Designing a minibinder against carbon monoxide dehydrogenase subunit G

The surface covered by the binder was a largely hydrophobic helix face, with arginines toward one end and loops alongside, on carbon monoxide dehydrogenase subunit G from Micrococcaceae. All structures and outcomes here are computed predictions, untested by experiment.

Target sequence: MPVVEESVVIPRPPQEVFDLLSNFDNVAVYDSSVTSSEQVGEGPTKVGTRGRGTSKVMGRHFDWTVEVTEFDPPRRMVSRSVEGKLDFTLTFTLEPADGGTRVTQRIDAASGLGGIFGKLADPLVERAQGRTVRANLETLAEWMAEHPQP

Starting binder, 65 residues in three helices: GEEERENIKEGANQFLYIIALVDENGDYELYNKLMNLFEEYIKKGLHSTDDVEEMFKEAKELFDQ

Folding the sequences together gives this model.
């Protein structure tokens, strides 16, 4: 139902950007709501790899687990929530762009606030969430600018 | 009645949730506008679900700016 999709251009090669994004240990680097994140188990990321973590939103902590459902480096990674009450899908798509990478993050969630005001409130939730996603992508770009690969 | 009062409270809570999301993304200007709008409606009183709907419609205009 709610869909949020935002993009940023990062002046780094797609493989470098993808390596950062596809390692579940790195989510807190750019997502300000994430207080911890890690890969479940060991080994390189692939379809079936799970990531877990904790986020703090509006003063409350919640745990999440996602599973990689598509993995096509350096172009695309899709993860879906598992083992919880949350139902969402996260997609990173990377395209070459003038000496760098256009990163698009898409979030598909199963529900908005709903209720008798849902037609008025749910679009505003989506717009607010979109601004958050854009801010996170900008943080990613800034972080990568400050941490060049050797 | 009781049901309408509960619906008004629900709407106010949903509006505050939206404000909190805007606060988290660091859009201080939009946050302040939404807070001022909410305070205006609270000061006048939310007497019916129509008042809540008007508040949401005005909030949409602020997002569109």
């Amino acid at each position: 139902m709610p869909v949020v999709e935002e993009s940023v251009v990062i002046p780094r090669p797609p493989q470098e950007v993808f390596d950062l994004l596809s390692n579940f240990d790195n989510v807190a680097v750019y997502d300000s709501s994430v207080t911890s994140s890690e890969q479940v188990g060991e080994g390189p990321t692939k379809v079936g790899t799970r990531g877990r973590g904790t986020s703090k939103v509006m003063g409350r902590h919640f745990d999440w687990t996602v599973e990689v459902t598509e993995f096509d480096p350096p172009r695309r990674m899709v993860s879906r929530s598992v083992e919880g009450k949350l139902d969402f899908t996260l997609t990173f798509t990377l395209e070459p762009a003038d000496g760098g990478t256009r990163v698009t993050q898409r979030i598909d969630a199963a529900s908005g606030l709903g209720g008798i005001f849902g037609k008025l409130a749910d679009p505003l939730v989506e717009r607010a969430q979109g601004r958050t996603v854009r801010a996170n992508l900008e943080t990613l770009a800034e972080w990568m600018a400050e941490h060049p690969q050797p | 009645g009781e049901e309408e009062r509960e619906n008004i409270k629900e709407g106010a809570n949903q509006f505050l949730y939206i404000i909190a999301l805007v606060d988290e993304n660091g859009d201080y200007e939009l946050y302040n506008k939404l807070m001022n709008l909410f305070e205006e409606y609270i000061k006048k009183g939310l007497h019916s679900t129509d008042d809540v709907e008007e508040m949401f419609k005005e909030a949409k205009e602020l997002f569109d700016q």

Binder helices 1 and 3 lay against the target's L120, A121, L124, V125 and A128, and reached its loops at M58 and from L113 to F117. The binder's D64 and D27 formed salt bridges with target R127 and R131, respectively. Each trial made substitutions in the working design, the best binder up to that point, and was compared with it.

1. A20Y replaced a helix 1 alanine that rested against target M58. Should it be adopted, the prediction ran, the target would be held far more weakly. The tyrosine touched target V57 and M58 and hydrogen-bonded to the K56 backbone, but the binder shifted, and its Y17 and E24 lost their contacts with M58. Making room for the ring probably disturbed the surrounding fit, and the starting design was kept.

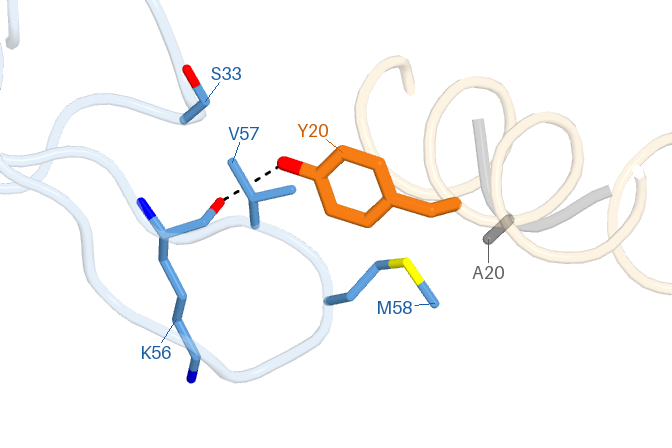
A20Y, with the old side chain in gray, the new one in orange, and target S33, K56, V57 and M58 in blue. Dashes in these pictures mark polar contacts in a single prediction; only those that persist from model to model count as bonds in the text.

2. N7D/L21I/V52H/E53Q changed residues touching target I116 (N7), V125 and A128 (L21), F117 (V52 and E53) and L120 (E53). The predicted effect was strongly unfavorable for binding. No reliable bound arrangement emerged. Placing charged or polar groups against hydrophobic I116 and F117 may have hurt, but no single substitution could be blamed.

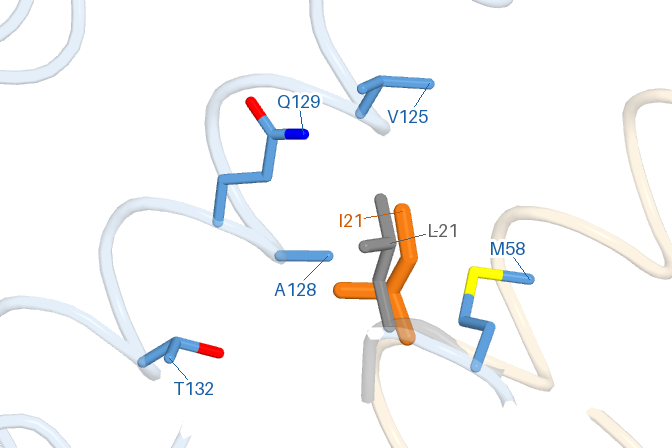
L21I beside target V125, A128, Q129 and T132.

3. In I18V/N25H/E53D, the old isoleucine lay against target A121, L124 and V125, the asparagine touched R131 and T132 and bonded to the A128 backbone, and the glutamate met F117 and L120. What the set did, in the model, was reduce binding greatly. The binder could not be placed with confidence, perhaps because two shorter side chains covered less of the hydrophobic face.

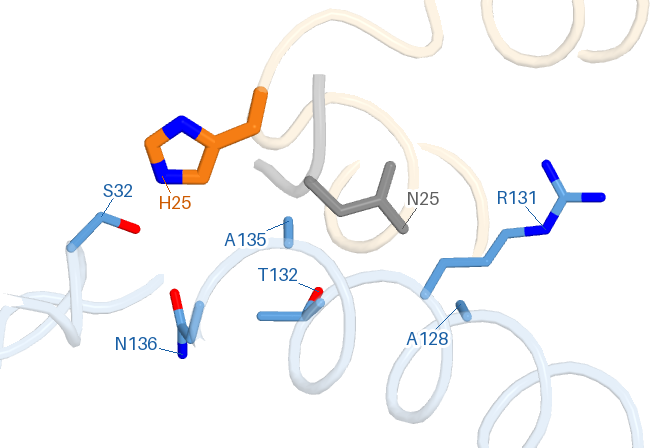
N25H laid onto the earlier design's pose, near target A128, R131 and T132.

4. L21F/E24V/L30F/F63T altered contacts with target V125 and A128 (L21), the M58 backbone (E24), R131 (L30, on helix 2), and L124, R127 and A128 (F63). If we introduced these, we would expect much looser binding. The resulting complex was too uncertain to read, so crowding by the new rings could not be distinguished from loss of the old one.

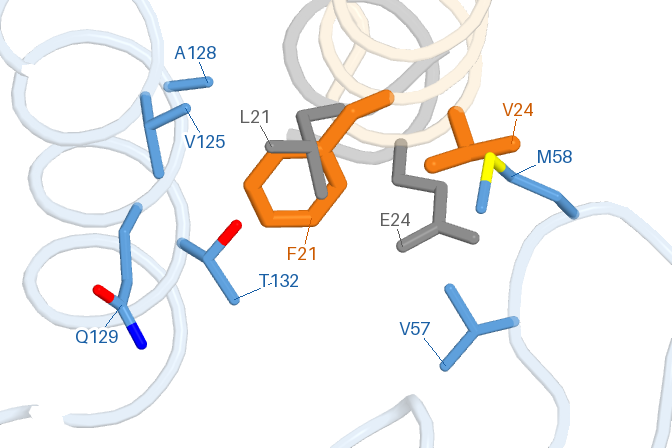
L21F and E24V with target V57, M58, V125 and A128.

5. N7S/E24N/K60Y/F63E revisited binder N7, E24 and F63, at target I116, M58 and the helix face, and replaced K60, which leaned on target L124. Adding these was predicted to make binding weaker. Y60 spread over target L120, P123, L124 and R127, and E63 formed salt bridges with R127 and R131, while S7 and N24 only grazed the target. The gains on helix 3 apparently did not repay the losses.

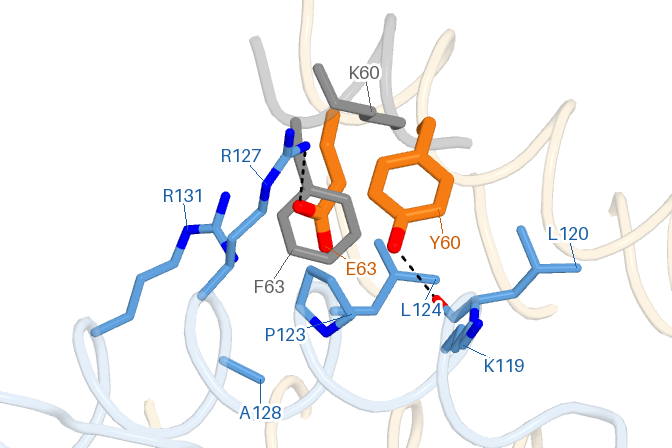
F63E and K60Y facing target L120, P123, L124, R127 and R131.

6. N7Q/D23R/N25S/K60A changed residues at target I116 (N7), A128, R131 and T132 (N25) and L124 (K60), plus D23, which had no steady partner. The modelled interface was better than that of the working design, and all four were carried forward. Q7 still touched target I116, and S25 kept R131 and T132 without bonding to A128. Binder V22 now reached A128, L21 traded its V125 contact for a backbone hydrogen bond to T132, and E24 released M58. The smaller serine may have let helix 1 settle differently, though its share was not isolated.

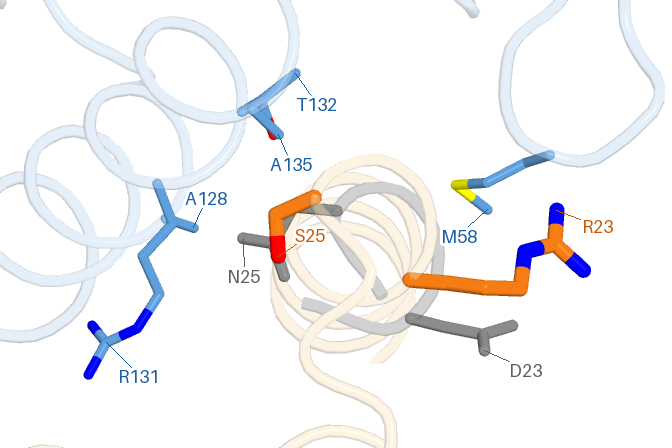
N25S and D23R with target M58, A128, R131 and T132.

7. I42A trimmed a helix 2 residue with no lasting target contact. Should it be adopted, the target was expected to be held about equally tightly. The alanine found no partner either, which probably explains the indifference, and I42 stayed.

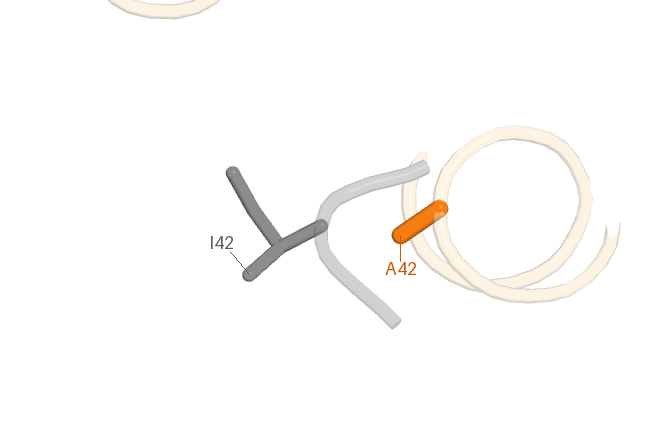
I42A, with no target residue close enough to be drawn.

8. N13F/Q14N/L21Q/S25N fell entirely on helix 1. N13 had no steady partner, Q14 met target L113 and the G114 backbone, L21 met A128 and T132, and S25 met R131 and T132. The computed effect was unfavorable for binding. N25 regained its bond to target A128, but N14 lost the G114 bond, Q21 made only glancing contacts, and binder V22 and L30 let go. A shorter reach at 14 and a polar group at 21 were plausible costs.

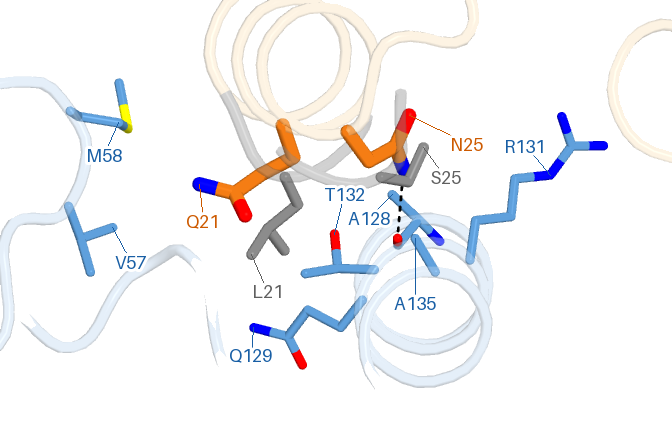
S25N and L21Q near target V57, A128, Q129, R131 and T132.

9. E54K reversed a charge on helix 3, at a position without steady target contact. What it did, basically, was leave predicted binding as it was. The lysine also stayed clear of the target, so its charge presumably mattered little, and it was not kept.

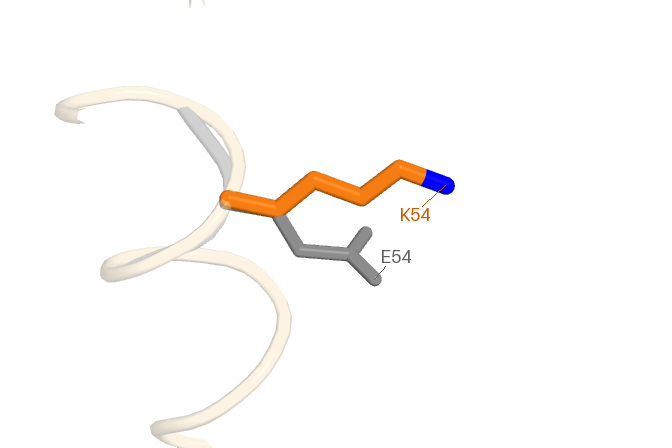
E54K, with no target residue near enough to show.

10. S25D put a negative charge where serine touched target R131 and T132. If we introduced it, we would expect looser binding. The aspartate kept both contacts and added a salt bridge to R131, while binder L21 regained target V125 and V22 lost A128. Since binder D27 already paired with R131, a second carboxylate may have gained too little to pay for shedding water and disturbing the packing.

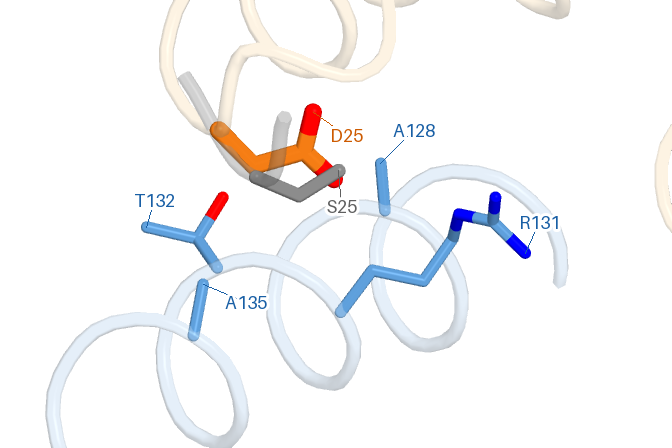
S25D beside target A128, R131, T132 and A135.

11. A20F/E53W/F56I/F63D replaced residues on target M58 (A20), F117 and L120 (E53 and F56), A121 (F56), and L124, R127 and A128 (F63). Adding them was predicted to make binding much weaker. F20 and W53 reached additional target residues and I56 kept the old partners, but D63 exchanged its packing for salt bridges to R127 and R131. Binder I18, V22 and L30 each lost a contact. Removing both phenylalanines probably left the hydrophobic face poorly covered.

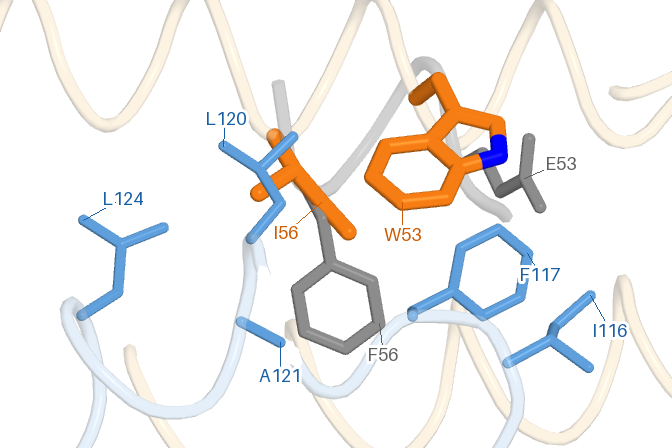
F56I and E53W against target I116, F117, L120 and A121.

12. L21I/L30P/F56Y/F63Y changed the same two phenylalanines on the target helix, along with the leucines at target A128 and T132 (L21) and R131 (L30). The predicted interface was far worse than that of the working design. Both tyrosines stayed in contact, although Y63 no longer met A128, and P30 scarcely reached R131. Proline lacks the backbone amide hydrogen that helices use and may have distorted helix 2, but it was not tested alone.

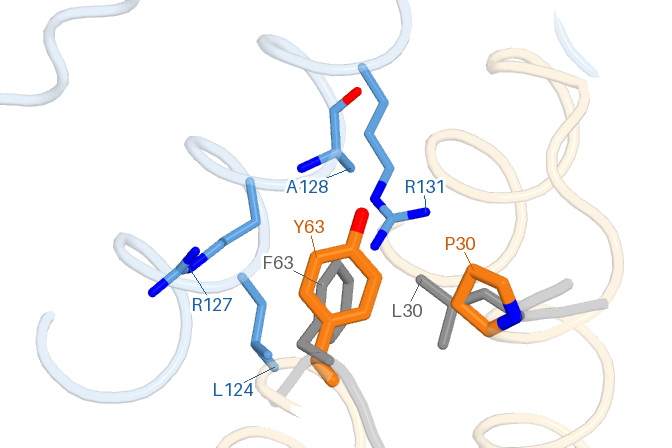
F63Y and L30P with target L124, R127, A128 and R131.

13. A60V/F63Q/D64Y reworked the end of helix 3, where A60 brushed target L124 and R127, F63 covered both and A128, and D64 paired with R127. Should these be adopted, the target would be held about as tightly, by prediction. V60 touched target P123 and L124, Q63 retained L124 and R127, and Y64 had no steady partner. New packing may have offset the lost ring and salt bridge. The working design was unchanged.

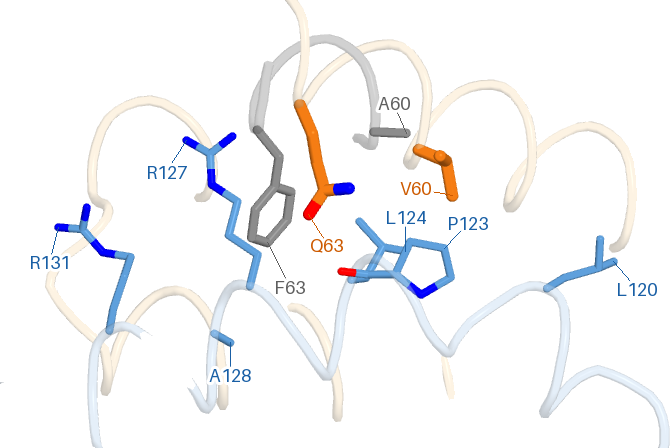
F63Q and A60V facing target P123, L124 and R127.

14. Y17R/E24S/F56M/F63Y replaced a tyrosine lying on target V57, L113 and V125, a glutamate by now hydrogen-bonded to target S32, and both phenylalanines on the helix face. The modelled effect was unfavorable for binding. M56 kept the old partners and Y63 made new hydrogen bonds, but R17 and S24 hardly met the target. A charged arginine was probably a poor match for the hydrophobic patch the tyrosine had covered.

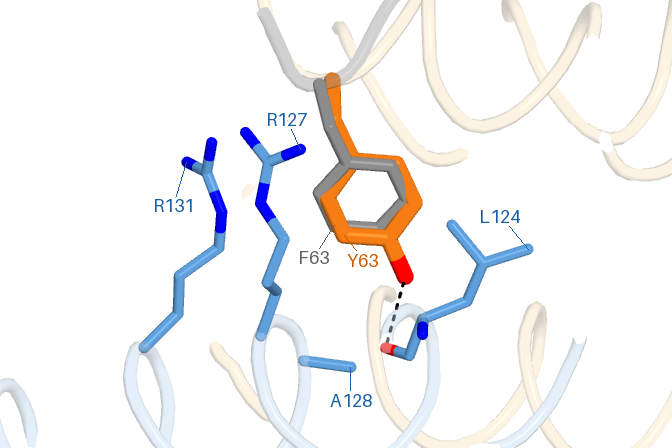
F63Y beside target L124, R127, A128 and R131.

15. F56W/A59E/D64T altered the ring on target F117, L120 and A121, an alanine just within reach of L124, and the salt bridge to R127. What this did was sharply reduce predicted binding. No dependable complex was obtained, so an oversized ring, a charge beside L124 and the lost ion pair all remained possible causes.

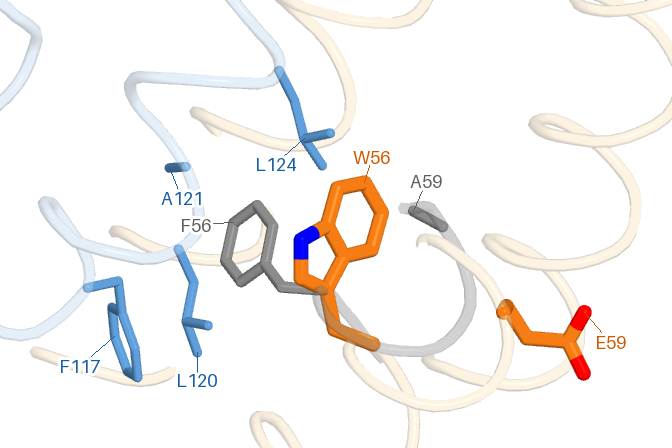
F56W and A59E laid onto the earlier design's pose, with target F117, L120, A121 and L124.

16. I18V/S25V/K57Y changed residues touching target A121, L124 and V125 (I18), R131 and T132 (S25), and L120 (K57). If we introduced them, we would expect a looser hold. V25 and Y57 kept the old partners, but V18 reached only L124, and binder V22 and L30 lost their contacts, despite gains elsewhere. Isoleucine's extra carbon may have helped span the hydrophobic face.

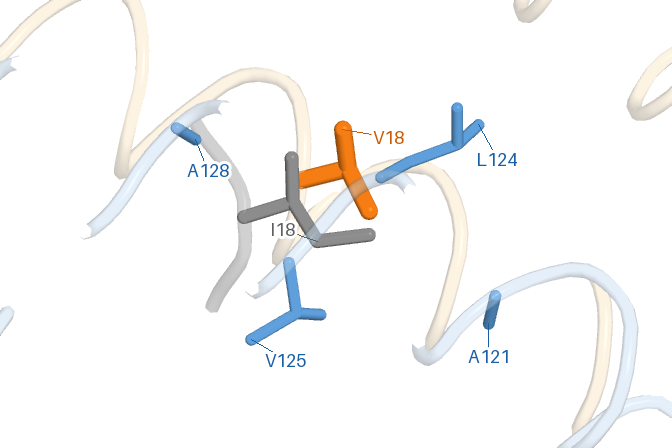
I18V opposite target A121, L124, V125 and A128.

17. E24Q/E53T/A59V replaced the glutamate bonded to target S32, the glutamate on F117 and L120, and the alanine that skimmed L124. Adding these was predicted to make binding tighter, and all three entered the working design. V59 now rested on target L124, Q24 on S33 and T53 on L120 alone. Binder F63 gained R131, while I18 lost A121 and K57 lost L120. Better filling beside L124 or the removal of two negative charges could have helped, but the trial did not separate them.

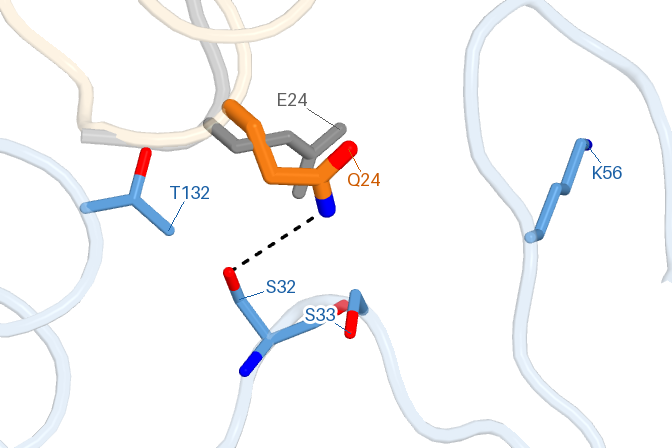
E24Q near target S32, S33, K56 and T132.

18. A20Y was tried again, on an alanine that still rested against target M58. The predicted interface was better than that of the working design, and the tyrosine was kept. As in trial 1, it touched target V57 and M58 and bonded to the K56 backbone, but this time the binder neither shifted nor lost other contacts. The intervening substitutions had presumably made room for it, perhaps because binder position 24 no longer relied on M58.

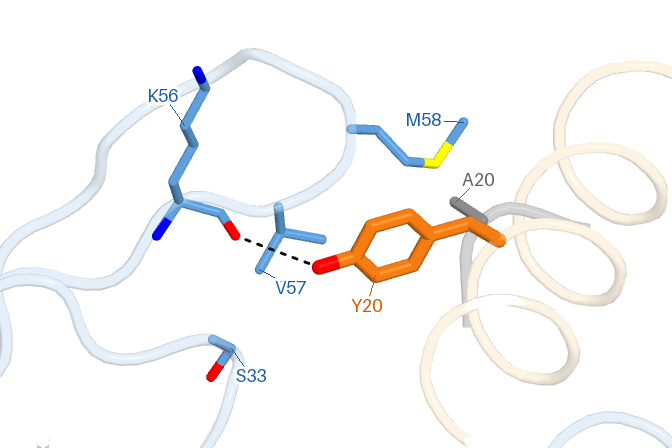
A20Y beside target S33, K56, V57 and M58.

The best design was that of trial 18, carrying N7Q/A20Y/D23R/E24Q/N25S/E53T/A59V/K60A. Its interface was modelled with confidence, and it was predicted to bind far better than the start.

Final sequence: GEEEREQIKEGANQFLYIIYLVRQSGDYELYNKLMNLFEEYIKKGLHSTDDVTEMFKEVAELFDQ

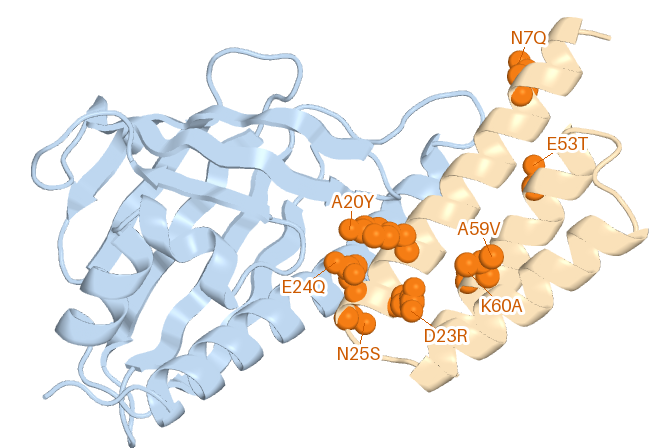
The final complex, with the target in pale blue, the binder in pale orange and the side chains that differ from the start as orange spheres.

The predictions favored a binder that covers the target helix with hydrophobic side chains: Y17, I18, L21 and V22 from helix 1, and F56, V59 and F63 from helix 3. Every set that replaced Y17, I18, L21 or F56 fared worse, although none of these was changed alone, while position 63 tolerated glutamine in one combination. Around this core, the favored design had Q14 bonded to the target's G114 backbone, small neutral serine at 25, and D27 and D64 paired with target R131 and R127. Tyrosine at 20 extended the interface to target K56 and V57, but helped only after other substitutions were in place.

The predictions argued against aspartate at 25 and, less directly, against acids at 59 or 63, arginine at 17 and proline at 30. Every variant that added a salt bridge to the target's arginines was predicted to bind more weakly, so on this surface they favored preserving the packing over adding charge pairs.